# Fitting a nanobody to a helical surface of a Zooshikella dehydrogenase

This site on a dehydrogenase from Zooshikella poses a mixed chemical problem. Its helices present leucines and aromatic rings alongside glutamines and acidic side chains, so a binder has to cover greasy surface while leaving the polar groups either paired or in water.

The target sequence is: MTDLQLPEQLQRLLNRIEHVKQCLAQQQTLFSNSDQYTAWLSRLDELKQALSDQTPDALFLGQEIISQLITYYPQLTPLLPRDLLWLLGGDCLHFMPDEEIQKFQMLEEQRFAAQDAKASFDWDDEVSKLQPTQVPTSPSDYH

The starting nanobody is: EVQLVESGGGVVQPGGSLRLSCVASRIGFHLLKMAWYRQTPGNQRDWLATIKRGGETEYADSVKGRFTVSRDNAKNTVYLQMNSLRPEDTALYYCRDLYSGYWGQGTLVTVSS

Structure prediction before any mutation:
């Protein structure tokens, strides 16, 4: 039985991965054939299951899948949620400058503080207020 | 507040080695620019080493050649490998996230025969 009270940011991860699946469905011309498309969907479903089960390597699996997806299909980069890349971490952070990562980490601190104070916090609204960062064209932008 | 957790401290003889770890245990916090410090009773915390997200490192002269800092970004962990330990290395060792300013709770290293 899946834990119905998964941590909030883990629940957000699951939601964002479902969003990735919807993006792939809308961008099917990127894939050479339906088998390739179906294989990516299968990997994403495997990731959702690993996250739901809270397996020890679930975040690492997510980092591999999402970073590979962007590497093979760079056109997806602006379509994927930035908070997904941040939540996964690892190689996904290659696509994010340190300033953007720090903004999300500060926002998470605010979310956590609101939770402790039993105050409302609208993550999606707060994320929409963050200044979009251009996708870097040089690895040095991340170091 | 983010929780940084150091581990790997213990008692070791002079000349021995220890490997310290520092992990961010909460989803949604990533170790970016991290440093190791140590503190002996009655003194301020002394900087030992820094490591950036891309792997670039810097060391205090007192530990160059004996201590190595490294990181595993997939595990959200940084390490301090301490070799050729001396009694004067006995201290409470801390990791610190230099962007947020957060400290860990510290792990005790004792070097004695």
């Amino acid at each position: 039985m899946t834990d119905l009270q998964l941590p909030e940011q883990l629940q957000r991860l699951l939601n964002r991965i479902e969003h990735v699946k919807q993006c792939l469905a809308q961008q099917q011309t990127l894939f050479s054939n339906s088998d390739q498309y179906t294989a990516w969907l299968s990997r994403l479903d495997e990731l959702k299951q690993a996250l739901s089960d809270q397996t020890p390597d679930a975040l690492f699996l997510g980092q591999e899948i999402i970073s590979q997806l962007i590497t093979y299909y760079p056109q997806l980069t602006p379509l994927l949620p930035r908070d997904l890349l941040w939540l996964l971490g690892g190689d996904c952070l290659h696509f994010m400058p340190d300033e953007e990562i720090q903004k999300f980490q500060m926002l998470e601190e605010q979310r956590f503080a609101a939770q402790d104070a039993k105050a409302s916090f609208d993550w999606d609204d707060e994320v929409s207020k963050l200044q979009p960062t251009q996708v870097p064209t040089s690895p040095s932008d991340y170091h | 507040e983010v929780q940084l957790v150091e581990s790997g401290g213990g008692v070791v003889q002079p000349g021995g080695s220890l490997r310290l770890s520092c992990v961010a245990s909460r989803i949604g916090f990533h170790l970016l620019k991290m440093a190791w410090y140590r503190q002996t009773p009655g003194n301020q915390r002394d900087w030992l080493a820094t490591i950036k997200r891309g792997g670039e490192t810097e060391y205090a002269d007192s530990v160059k050649g004996r201590f190595t800092v490294s990181r595993d970004n997939a595990k959200n962990t940084v390490y301090l490998q301490m070799n050729s330990l001396r009694p004067e290395d006995t201290a409470l060792y801390y990791c610190r996230d230099l962007y947020s300013g957060y400290w860990g709770q510290g792990t005790l290293v004792t070097v004695s025969s």

All structures and effects on binding described here are computed predictions, with no laboratory measurement behind them. Residues are numbered sequentially along each chain, without an antibody numbering scheme. In each round, a script makes substitutions in the baseline, the best nanobody so far.

## Round 1: G28L

G28L, in CDR1, makes the modelled interaction weaker. The glycine only grazes target W86, L87, Q105 and E108, and the leucine variant cannot be placed reliably. Leucine adds bulk and restricts the backbone, but without trustworthy contacts we cannot say whether either is responsible.

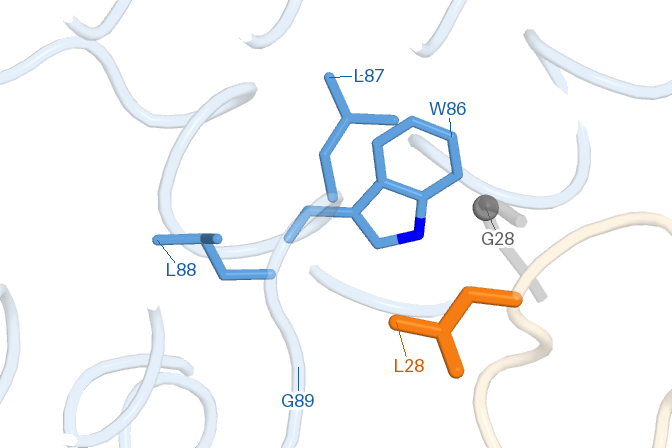
G28L laid onto the earlier pose near target W86, L87, L88 and G89, with the old side chain gray, the new one orange and target residues blue. Each close-up shows one of several predicted models, with close polar atoms joined by dashes; the description keeps to bonds found in a majority of the models.

## Round 2: G28M, H30N and Y102N

Combining G28M and H30N in CDR1 with Y102N in CDR3 weakens the modelled interaction. In the baseline, binder H30 hydrogen-bonds to the backbone of target W86 and rests against W86, L93 and Q105, while binder Y102 hydrogen-bonds to target E109. The shorter asparagines may not reach those partners, though the new pose is too uncertain to check.

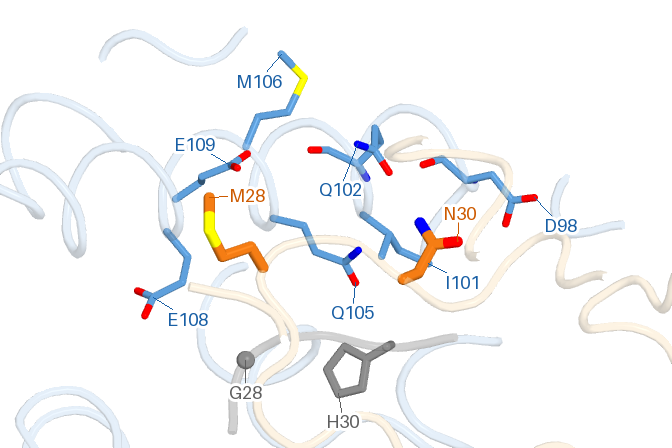
H30N and G28M laid onto the earlier pose, near target I101, Q105, E108 and E109.

## Round 3: G28W, L32E and Y102K

With G28W and L32E in CDR1 and Y102K in CDR3, the modelled interaction gets weaker. Binder L32 originally lies against target I101, a nonpolar neighbour that should suit glutamate poorly. Lysine could in principle replace tyrosine as a partner for target E109, but no dependable pose emerges, and the effects cannot be separated.

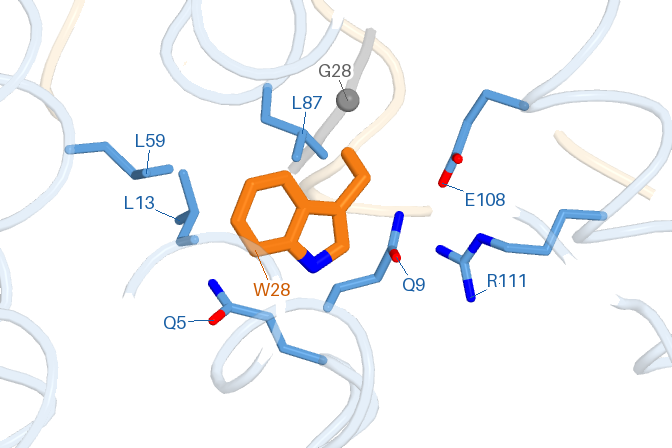
G28W among target Q9, L13, L59, L87 and E108.

## Round 4: G28F and H30K

The CDR1 pair G28F and H30K gives a weaker modelled interaction. It adds a ring where glycine skirts target W86 and L87, and replaces the histidine bonded to the target W86 backbone with a flexible cation. The variant's placement is uncertain, so the result speaks only to this pair in this background.

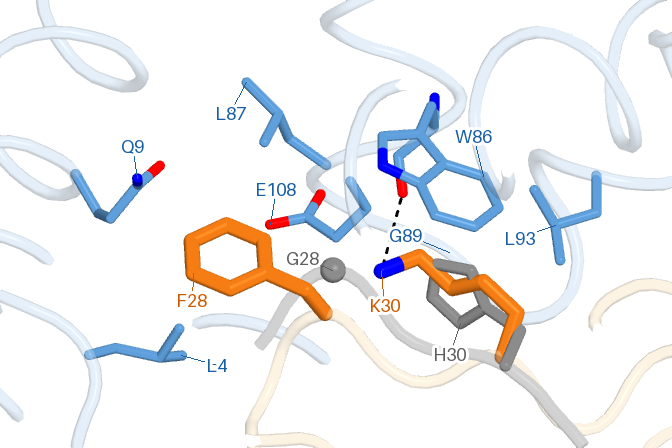
H30K and G28F with target Q9, W86, L87, G89 and L93.

## Round 5: F29S

The modelled interaction weakens with F29S alone, and the starting design remains the baseline. This CDR1 phenylalanine lies against target Q105, whereas the serine variant has no well-defined pose. The ring probably supplies contact surface or loop support that a small polar side chain cannot.

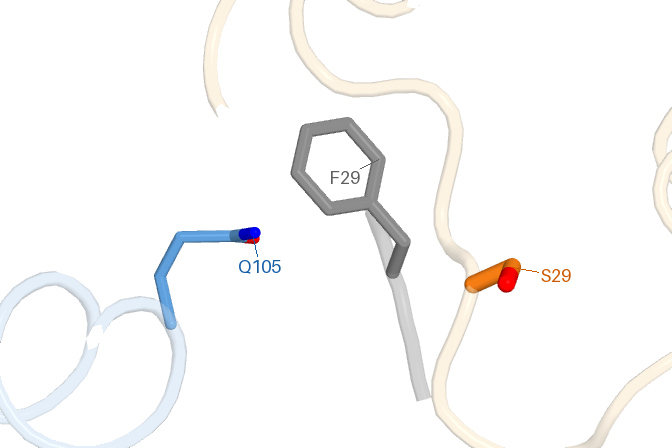
F29S beside target Q105.

## Round 6: F29Y, H30K and G54S

Together, F29Y and H30K in CDR1 and G54S in CDR2 make the modelled interaction stronger, and all three enter the baseline. The pose shifts, with binder Y29 reaching target E109 and F112 as well as Q105. Binder K30 preserves histidine's hydrogen bond to the target W86 backbone, and its own backbone still bonds to target Q105. Binder position 54 has no lasting contact before or after.

Elsewhere, binder V2 meets target F112, and binder R26 trades its salt bridge with target E108 for one with D116 and a hydrogen bond to Q115. The gain may come from this general resettling, and no single substitution can claim it.

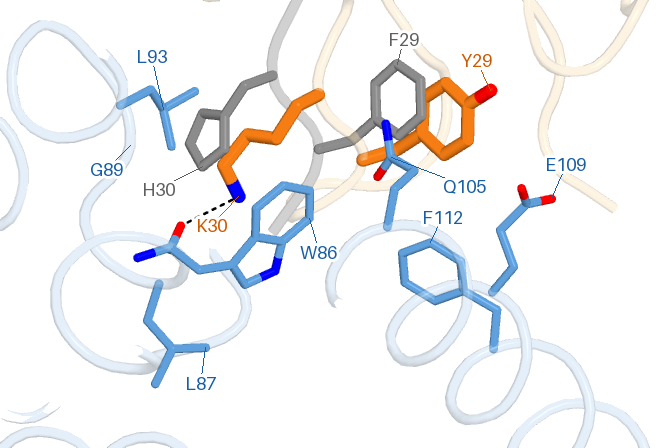
H30K and F29Y with target W86, L93, Q105, E109 and F112.

## Round 7: Y29L and K30G

Y29L with K30G leaves the modelled interaction far weaker. CDR1 gives up both the ring lying against target Q105, E109 and F112 and the amine bonded to the target W86 backbone. No reliable pose remains. Either loss could matter, and glycine may also loosen the loop.

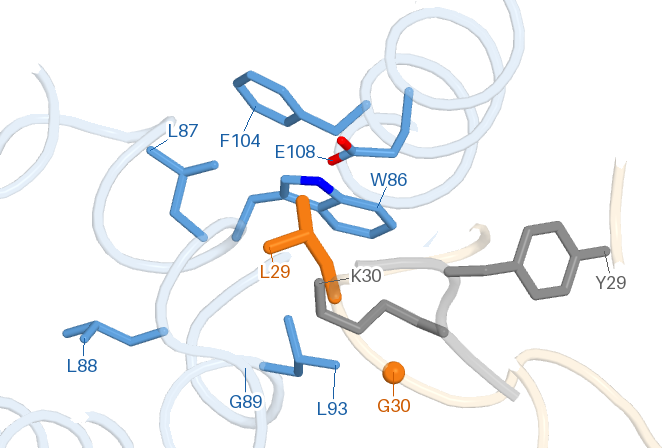
Y29L and K30G laid onto the earlier pose, near target W86, L87, L93 and E108.

## Round 8: Y99L

Y99L, in CDR3, strengthens the modelled interaction and is carried forward. Although this tyrosine hydrogen-bonds to target D98 in the starting design, in the current baseline it only brushes target Q102. Leucine finds no consistent partner, so the contacts do not explain the gain.

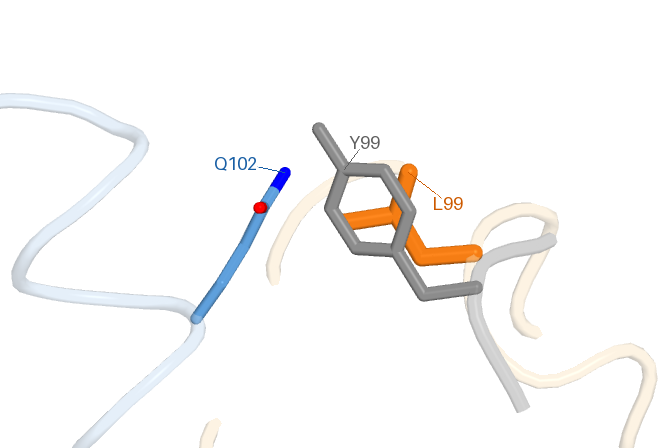
Y99L near target Q102.

## Round 9: G28F and M34V

The modelled interaction gets stronger with G28F and M34V, both in CDR1, and the pair joins the baseline. Where glycine made only glancing contact, phenylalanine settles against target Q9, L59, W86 and L87, a largely hydrophobic patch well suited to a ring. Binder position 34 makes no steady contact with either side chain.

The pose shifts again. Binder K30 adds a hydrogen bond to the target L87 backbone, binder I27 meets target L59, and binder R26 leaves target Q115 and forms a salt bridge with E109. The nanobody's N-terminus loses its contacts with target F112 and D116.

Covering the patch is an attractive explanation, but M34V could contribute indirectly. F28 and K30 also appear together in round 4, with the opposite outcome, so their value seems to depend on the surrounding sequence.

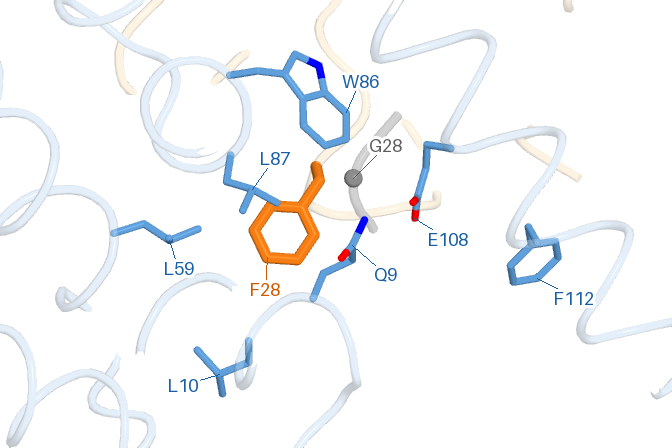
G28F with target Q9, L10, L59, W86 and L87.

## Round 10: K30F

K30F makes the modelled interaction much weaker. The ring still touches target W86, L93, I101 and Q105, and the main-chain bond to Q105 survives, but phenylalanine cannot donate lysine's hydrogen bonds to the target W86 and L87 backbone. As the pose moves, binder L99 reaches target D98, while binder R26, I27 and A74 lose target E109, L59 and F60, respectively. Hydrophobic contact apparently cannot replace a donor here.

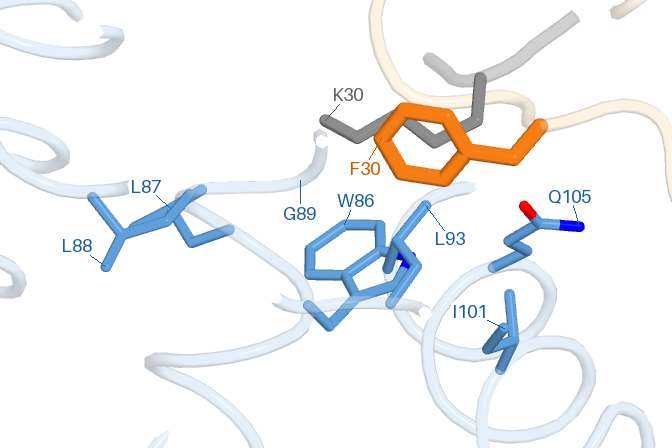
K30F with target W86, L87, L93, I101 and Q105.

## Round 11: F28Y

F28Y yields a stronger modelled interaction and becomes part of the baseline. Tyrosine lies against the same target residues as phenylalanine: Q9, L59, W86 and L87. Its hydroxyl may suit the patch's polar edge, but no new hydrogen bond appears, and the contacts leave the gain unexplained.

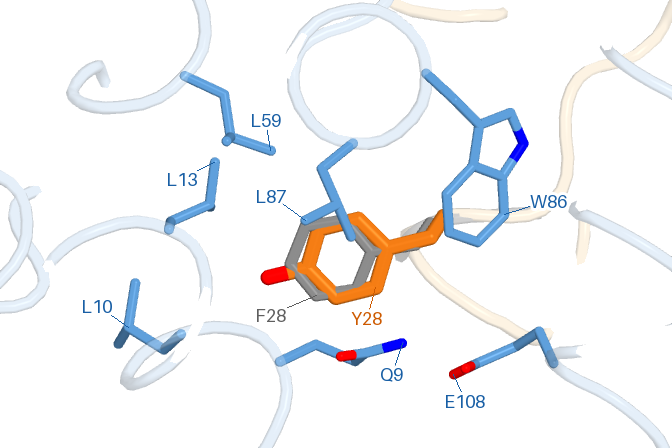
F28Y with target Q9, L13, L59, W86 and L87.

## Round 12: Y29K

With Y29K, the modelled interaction becomes far weaker. The tyrosine rests on target Q105, and the lysine variant cannot be positioned with confidence. Taken with F29S, this suggests that the ring matters more than its modest contact implies, and that positive charge is no substitute despite the nearby target acids.

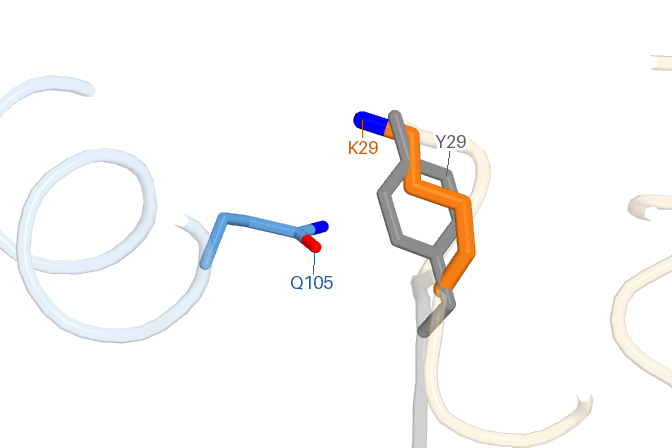
Y29K beside target Q105.

## Round 13: Y29F and K30M

Y29F and K30M together weaken the modelled interaction sharply. Binder F29 retains the contact with target Q105. Binder M30 keeps its main-chain bond to that residue and touches target L93, but the bonds to the target W86 and L87 backbone disappear. In the shifted pose, binder R26 loses target E109 and F112, and binder Y28 loses target Q9. K30F makes the missing amine the likelier cause, although Y29F is not tested alone.

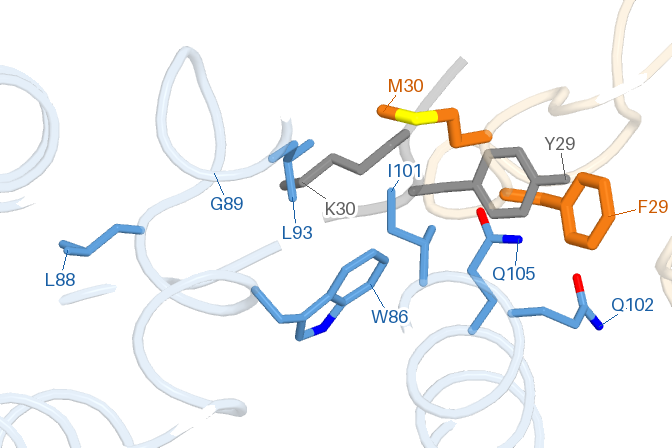
K30M and Y29F with target W86, L93, I101 and Q105.

## Round 14: Y28T, Y29E and L32E

A far weaker modelled interaction follows from Y28T, Y29E and L32E. CDR1 loses both tyrosine rings, along with the leucine lying against target D98 and I101. Lost packing and repulsion from an acidic surface are both plausible, but there is no credible pose to distinguish them.

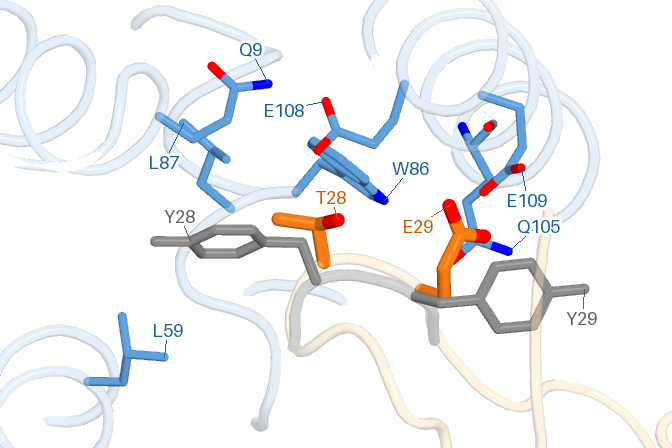
Y28T and Y29E laid onto the earlier pose, near target L59, W86, Q105, E108 and E109.

## Round 15: Y28E

On its own, Y28E greatly weakens the modelled interaction. The glutamate touches target W86 and bonds to it through the binder backbone, but gives up tyrosine's contacts with target Q9, L59 and L87. Its carboxylate sits close to target E108, and binder R26 loses its salt bridge with target E109. Uncovering the patch and bringing like charges together probably both contribute.

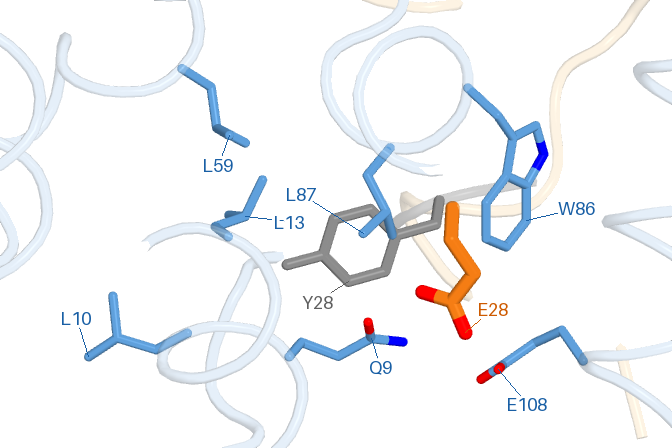
Y28E with target Q9, L59, W86, L87 and E108.

## Round 16: R26N and R53H

The modelled interaction is much weaker with R26N in CDR1 and R53H in CDR2. In the baseline, binder R26 pairs with target E109 and lies against F112, while binder R53 pairs with target D98 and hydrogen-bonds to the backbone of L93 and M96. Both replacements are shorter and largely uncharged, so they probably cannot maintain these links. The variant has no reliable pose, and neither substitution can be blamed alone.

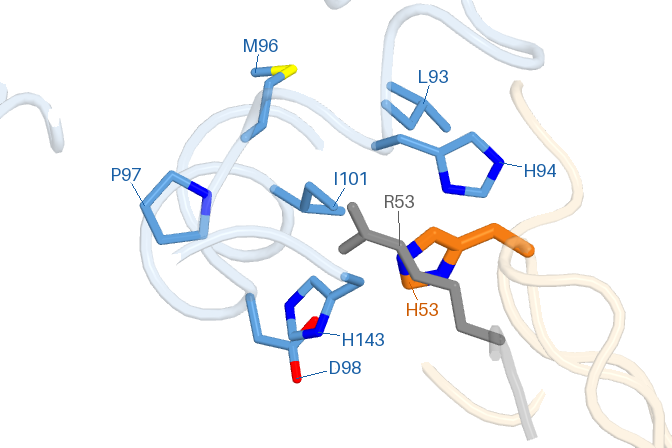
R53H with target L93, H94, M96, P97 and D98.

## The final design and what the target wants

The best design is the baseline from round 11, carrying G28Y, F29Y, H30K, M34V, G54S and Y99L. Its modelled interaction is far stronger than the starting design's, and its interface is predicted with confidence.

Its sequence is: EVQLVESGGGVVQPGGSLRLSCVASRIYYKLLKVAWYRQTPGNQRDWLATIKRSGETEYADSVKGRFTVSRDNAKNTVYLQMNSLRPEDTALYYCRDLLSGYWGQGTLVTVSS

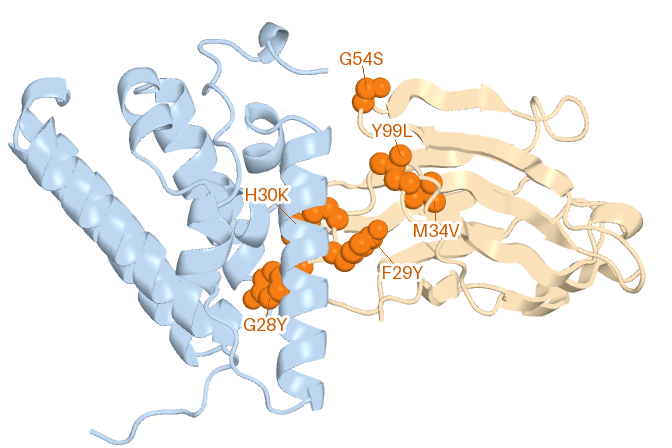
The final complex, with the target pale blue, the binder pale orange and side chains that differ from the start as orange spheres.

The predictions favor an interface centred on CDR1. In this background, binder position 28 prefers an aromatic ring, tyrosine over phenylalanine, against target Q9, L59, W86 and L87. Position 29 favors another ring beside target Q105. Position 30 favors lysine, whose chain can lie along target L93 and I101 while its amine reaches the W86 and L87 backbone.

Around this core, the predictions support keeping binder R26 and R53 opposite target E109 and D98, though they are only tested together. Binder L32 covers target D98 and I101, and framework A74 and K75 rest on target F60, with their individual importance untested.

The changes to avoid are an acid at binder position 28, loss of the ring at 29, and a side chain at 30 that cannot donate hydrogen bonds. The favored residues are best kept as a set, since the same CDR1 substitutions can weaken predicted binding in one background and belong to a stronger design in another.